The target is a DUF1653 domain-containing protein.

Target sequence: MTEQEAERIATHRHYKGGLYRVIGVARHSETEERLVVYEQLWPKERSLWVRPEAMFEETLADGTPRFRKLAD

Starting nanobody sequence: EVQLLESGGGLVQPGGSLRLSCAASGFTLSSYAMSWVRQAPGKGPEWVSGIASIGGSTYYAASVKGRFTISRDNSKNTLYLQMNSLRAEDTAVYYCARGFSPGGPKASNPRGQGTLVTVSS

Predicted complex (target, then binder):
Amino acid sequence: MTEQEAERIATHRHYKGGLYRVIGVARHSETEERLVVYEQLWPKERSLWVRPEAMFEETLADGTPRFRKLAD
Amino acid sequence: EVQLLESGGGLVQPGGSLRLSCAASGFTLSSYAMSWVRQAPGKGPEWVSGIASIGGSTYYAASVKGRFTISRDNSKNTLYLQMNSLRAEDTAVYYCARGFSPGGPKASNPRGQGTLVTVSS
């Protein structure tokens, strides 16, 4: 999809520039660790990913959020 | 403009409790990961607790886990830190900050002026 199309449904922008849509938070069935379920939209092919919530919410050393929440 | 205003600090004896508040304006508090950070006299800043923007999960530094509880009230756009079983080593200025940085606070994140907590017998 184009960047403009992705921006219409994206919820977050990764610090390297990619657009993503958070679907929700799941729990790992064995460890109960909280995992953010999110969709990669652009610039790469659309795909589904998980990441530990603490890593998803992380602020990098320079104060940049790893995933910046976009205005709704 | 983003503003954060901490309150609720004071003098308390060891074993006592305090509840800190952080009133947010200029942004929707529930849309961001939020943290409490403290700075003791003569020490660097220490991340204390955080709350995730997605799902509302809470996180704590080992030094406060089991004693402190972070929460927020979205209707009041306010972040809280309930501090129980206070110890002398909890004496610090407490700041609320926008962001999630358990490895240490980031200077570029918005934060308030702080509220002083003194734990002394």

All structures and effects here come from comparing computed models of the complex, not from measurement.

The first mutant, I54P, has lower predicted affinity than the starting design, which serves as the reference until a mutant betters it. The binder's I54, in CDR2, rests against target H12, V22 and F56, and its backbone hydrogen-bonds to target E57. The mutant cannot be placed reliably, but proline probably sacrifices hydrophobic contact and constrains that backbone.

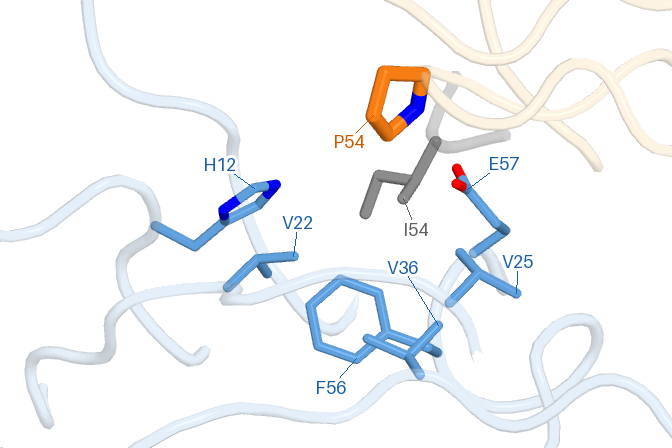
I54P overlaid on the reference pose, with the old side chain gray, the new one orange, and target residues including H12, V22, F56 and E57 blue. Only one of the repeated predictions is pictured each time, with dashes for its possible hydrogen bonds; the text goes by what most predictions agree on, which may be fewer bonds.

Predicted binding with F100N worsens. In CDR3, F100 lies against target A54 and E57 while its backbone hydrogen-bonds to target T59. No dependable pose emerges with asparagine, which is plausibly too small and polar to replace the ring.

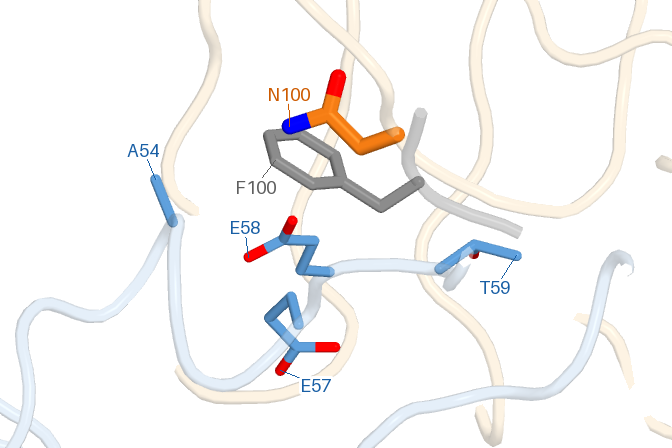
F100N beside target A54, E57, E58 and T59.

For K106D, modelled binding deteriorates relative to the reference. This CDR3 lysine lies along target loop residues T59, L60 and A61. Aspartate's contacts are uncertain, but it is shorter, and its negative charge may be unwelcome near target D62.

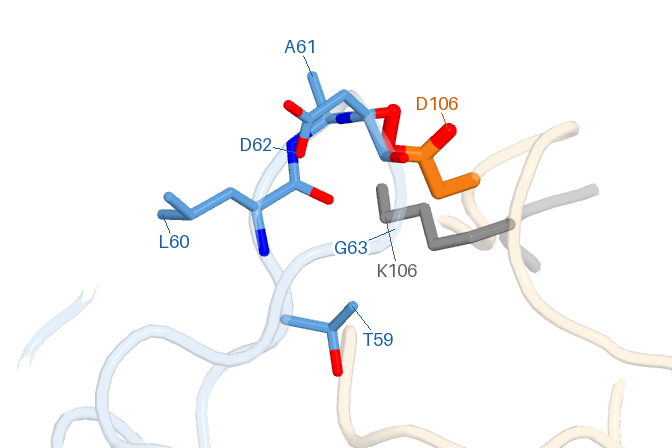
K106D beside the target loop from T59 to G63.

The F100Y mutant is dropped, as it is predicted to bind worse. Tyrosine adds only a hydroxyl to the ring that meets target A54 and E57, yet the pose becomes uncertain. There may be little room for a polar tip.

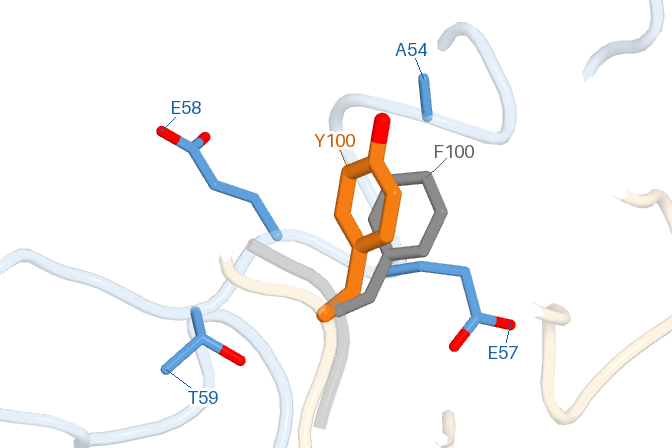
F100Y beside target A54, E57, E58 and T59.

When F100K is introduced, the modelled complex is weaker. Lysine yields no trustworthy pose, and a flexible, charged chain seems a poor substitute for the ring, even with target E57 and E58 nearby.

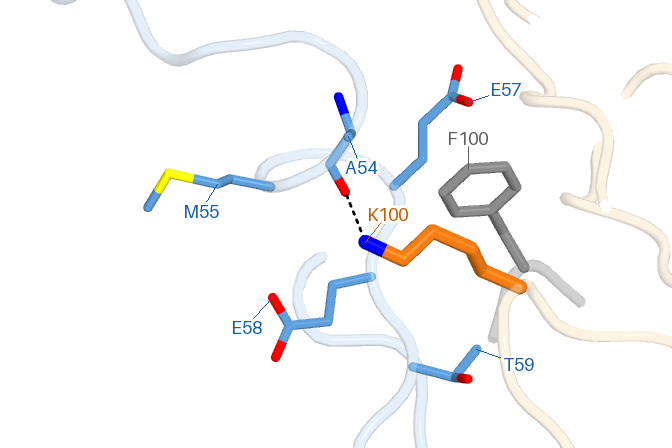
F100K with target A54, M55, E57, E58 and T59.

The complex bearing S57Y is expected to be looser than the reference. The binder's S57, in CDR2, hydrogen-bonds to target E53. Tyrosine's placement is unresolved, but its bulky ring probably cannot hold a hydroxyl in the same spot.

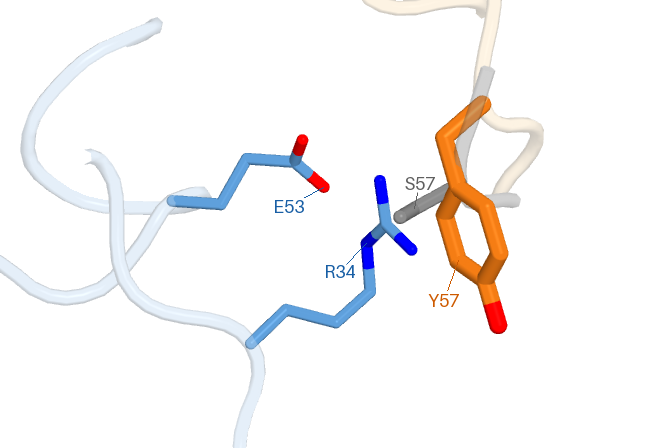
S57Y near target R34 and E53.

The A52L mutant's predicted affinity is far higher, and it becomes the reference. Alanine at this CDR2 position touches only target E57, whereas leucine reaches E53 too. Binder I54 also gains packing against target E57, and binder F100 against target E58. Glutamate has a nonpolar stem beneath its charge, so leucine plausibly fills a gap against two such stems and helps seat its neighbours.

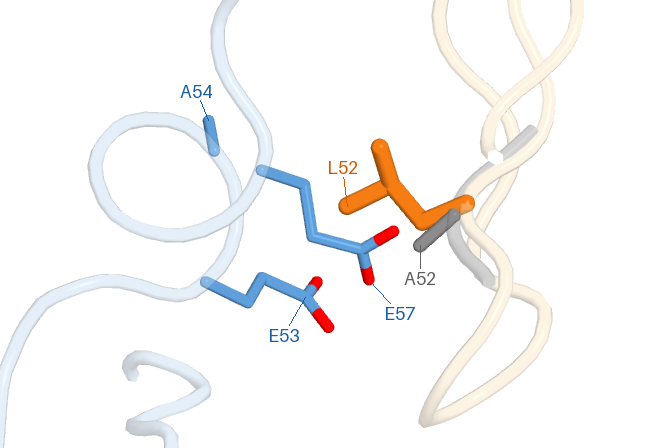
A52L beside target E53, A54 and E57.

Computed binding with S53N+S57N worsens. In CDR2, N53 keeps the backbone hydrogen bond to target E57 but loses the one made by serine's side chain. Binder N57 still bonds to target E53 and adds packing against it and R34. The lost bond may be the cost, though neither substitution is tested alone.

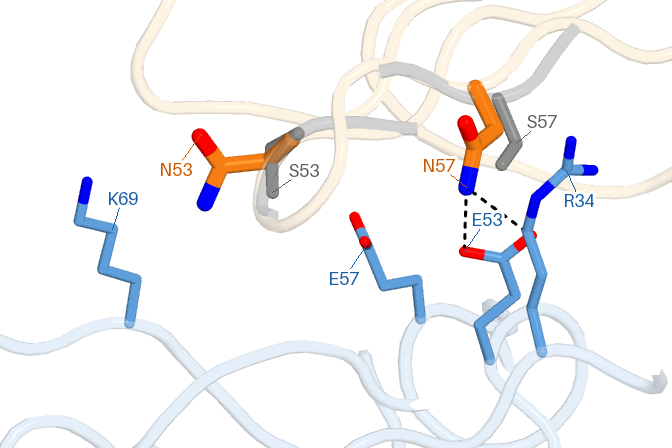
S53N+S57N with target R34, E53, E57 and K69.

For I54Y+G55K, predicted binding deteriorates. In the reference, binder I54 nestles among target V22, V25, V36, F56 and E57. Tyrosine keeps the backbone bond to E57 but lies against target V22, G24 and V25 instead. Binder K55 leans on V25, which glycine only grazed. In CDR3, F100 and K106 lose some packing, while S108 gains a bond to target G63. Leaving V36 and F56 may hurt, but the two substitutions cannot be separated.

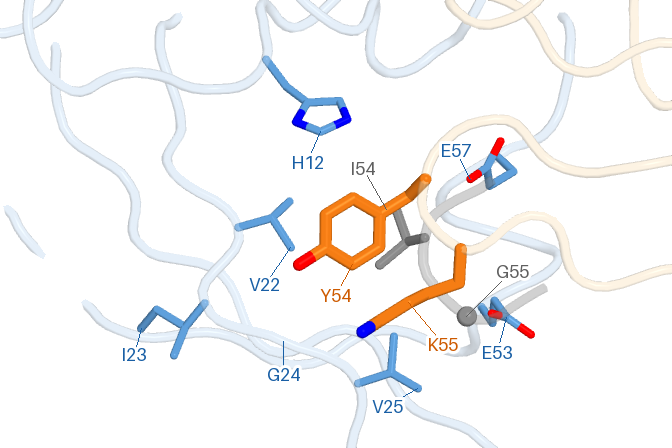
I54Y+G55K with target residues including V22, G24, V25 and E57.

The S108L mutant is a keeper, predicted to bind better, and joins A52L in the reference. This CDR3 position trades a hydrogen bond to the backbone of target D62 for packing against target T59. Binder A107 now meets target A61, while binder K106 leaves target T59, A61 and G63. Nonpolar contact here may be worth more than a hydrogen bond that competes with water.

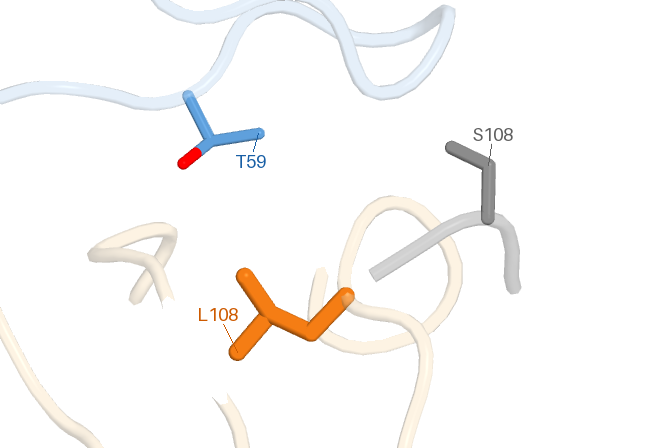
S108L beside target T59, with the old binder overlaid on the new pose.

When F100K is introduced into this reference, the modelled complex is far weaker. Phenylalanine here contacts target A54 and E58 and retains its backbone bonds to T59, while lysine again gives no reliable pose. The two added leucines apparently cannot compensate for losing the ring.

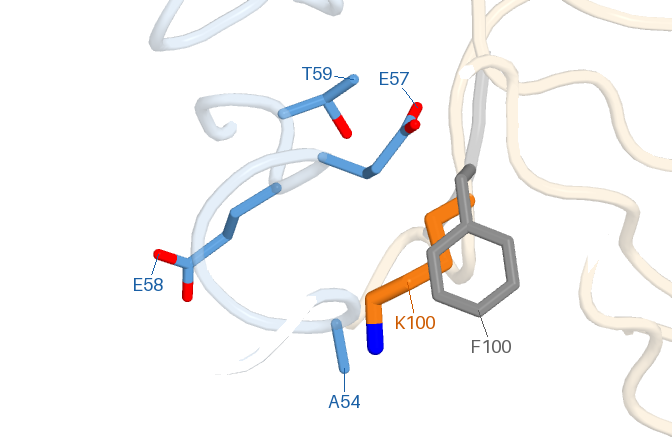
F100K beside target A54, E57, E58 and T59.

The complex bearing I54A+G55S is expected to be far looser than the reference. Alanine makes no lasting contact where isoleucine covered the target's hydrophobic patch. Binder S55 touches target R34 and bonds to target E53, replacing glycine's backbone bond to R34. Binder L52 gains contact with target A54, but binder Y59 loses its hydrogen bond to E53. Uncovering the patch is a likely cause, although G55S may contribute.

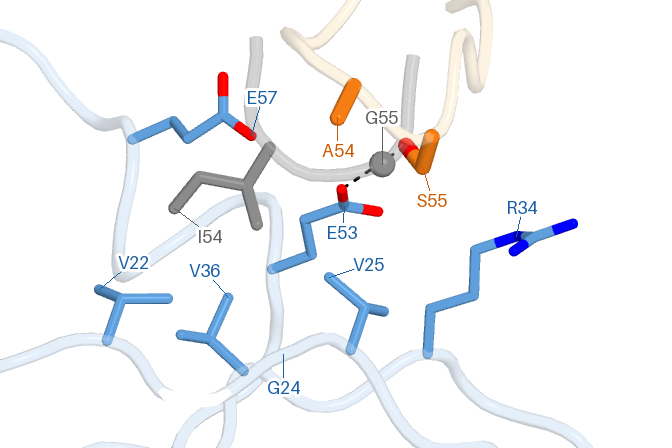
I54A+G55S with target residues including V22, V25, R34, V36 and E53.

The L52N+F100R mutant's computed affinity is far lower than the reference's. It replaces both the leucine against target E53 and E57 and the ring against target A54 and E58. With no credible pose, blame cannot be divided, but the result fits a preference for nonpolar side chains at these positions.

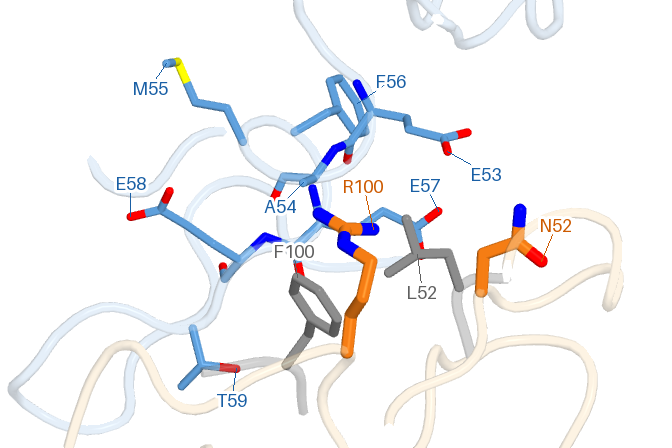
L52N+F100R overlaid on the reference pose, with target E53 through T59.

Predicted binding with L108G worsens. Glycine has no side chain to replace leucine's contact with target T59, and binder A107 loses target A61. Binder K106 returns to T59 and A61, which apparently does not make up the difference.

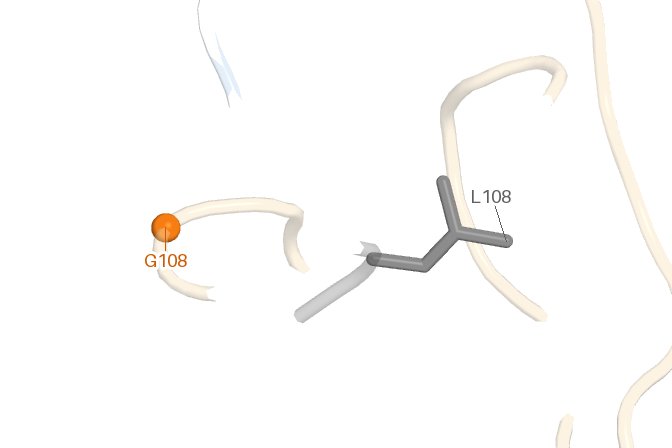
L108G with the old binder overlaid on the new pose and no target residue close enough to draw.

For S57E, modelled binding deteriorates sharply. In the reference, binder S57 hydrogen-bonds to target R34 and E53. Glutamate lies against R34 and forms a salt bridge with it, but binder positions 57 and 59 both lose their bonds to E53, although the backbone of binder G55 gains one. The longer, acidic side chain may crowd and repel E53, outweighing the salt bridge.

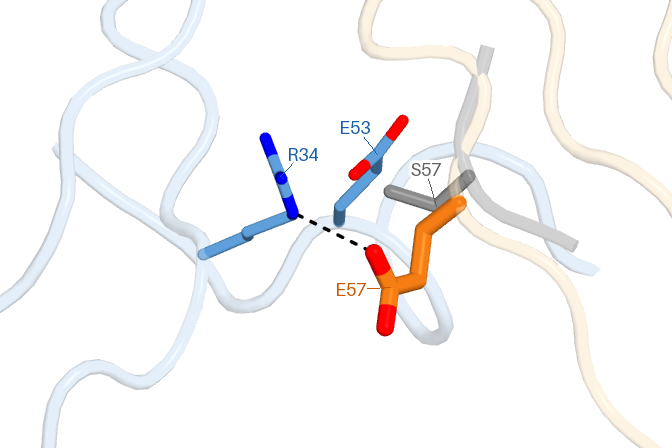
S57E near target R34 and E53.

The S57F mutant is dropped, with far worse predicted binding. Phenylalanine rests on target R34 but cannot make serine's hydrogen bonds. Again binder Y59 loses target E53 while binder G55 gains it. Since a neutral ring causes the same rearrangement as glutamate, size and lost hydrogen bonds seem a better explanation than charge alone.

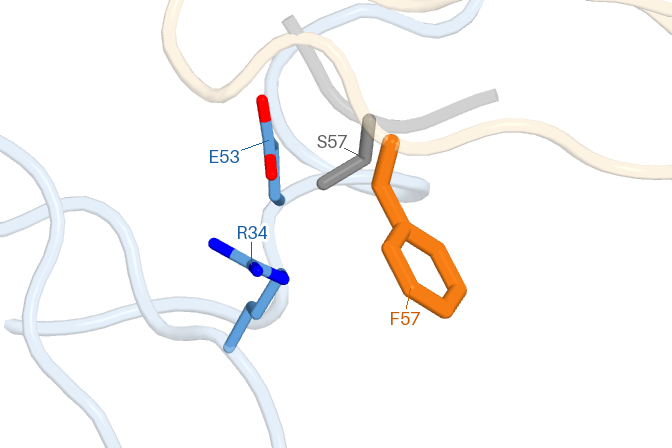
S57F near target R34 and E53.

When S31G+G104N is introduced, the modelled complex is tighter, and both substitutions are kept. In CDR1, S31 rests against target K69, which glycine only brushes. In CDR3, N104 just reaches target A61, where glycine had no stable contact. These faint contacts do not explain the gain, and neither substitution can be credited alone.

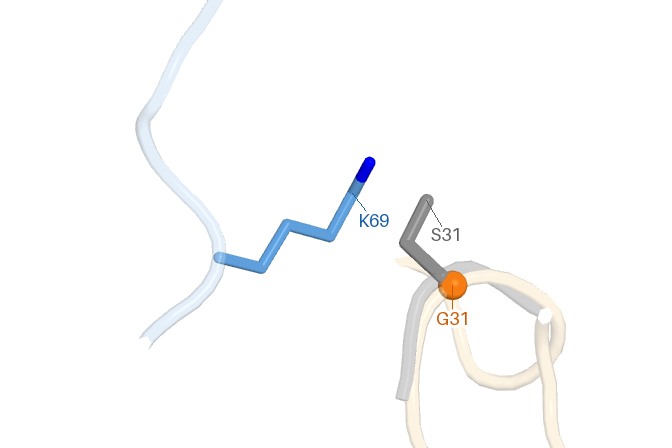
S31G beside target K69.

The best design overall is therefore S31G+A52L+G104N+S108L, which has a confidently modelled interface and is predicted to bind far better than the start.

Final sequence: EVQLLESGGGLVQPGGSLRLSCAASGFTLSGYAMSWVRQAPGKGPEWVSGILSIGGSTYYAASVKGRFTISRDNSKNTLYLQMNSLRAEDTAVYYCARGFSPGNPKALNPRGQGTLVTVSS

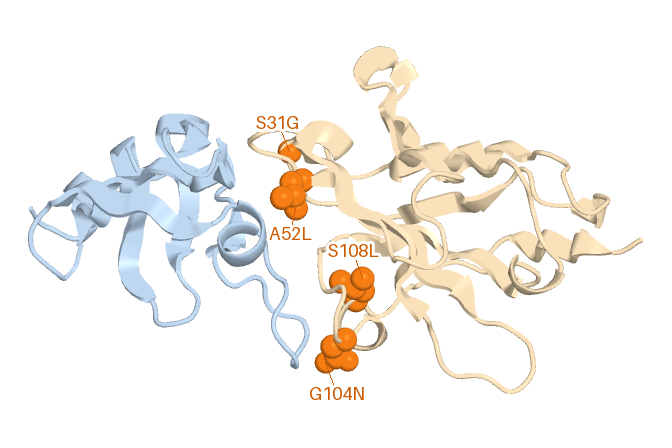
The whole final complex, with the target pale blue, the binder pale orange and side chains that differ from the start as orange spheres.

Against this target, the predictions favor nonpolar packing from CDR2 and CDR3 around a few well-placed hydrogen bonds. In CDR2, that means leucine at 52 against target E53 and E57, and isoleucine at 54 on the patch formed by target V22, V25, V36 and F56. Small serines at binder positions 53 and 57 supply hydrogen bonds to target E57 and E53, respectively, with binder Y59 also holding E53. In CDR3, the models prefer phenylalanine at 100, with its ring on target A54 and its backbone bonded to target T59, and leucine at 108 on T59, with neighbouring A107 on target A61. Binder Y32 adds contact with target K69, while G31 and N104 in the binder are supported only as a pair.

The predictions disfavor proline at binder position 54, polar or charged replacements at 100 (even tyrosine), larger side chains at 57, aspartate at 106 and glycine at 108. Double mutants also caution, less directly, against shrinking or enlarging I54 and replacing S53. Although this face of the target is rich in acidic residues, no mutant that adds positive charge improves predicted binding, so shape and preserved hydrogen bonds appear to be the better guides.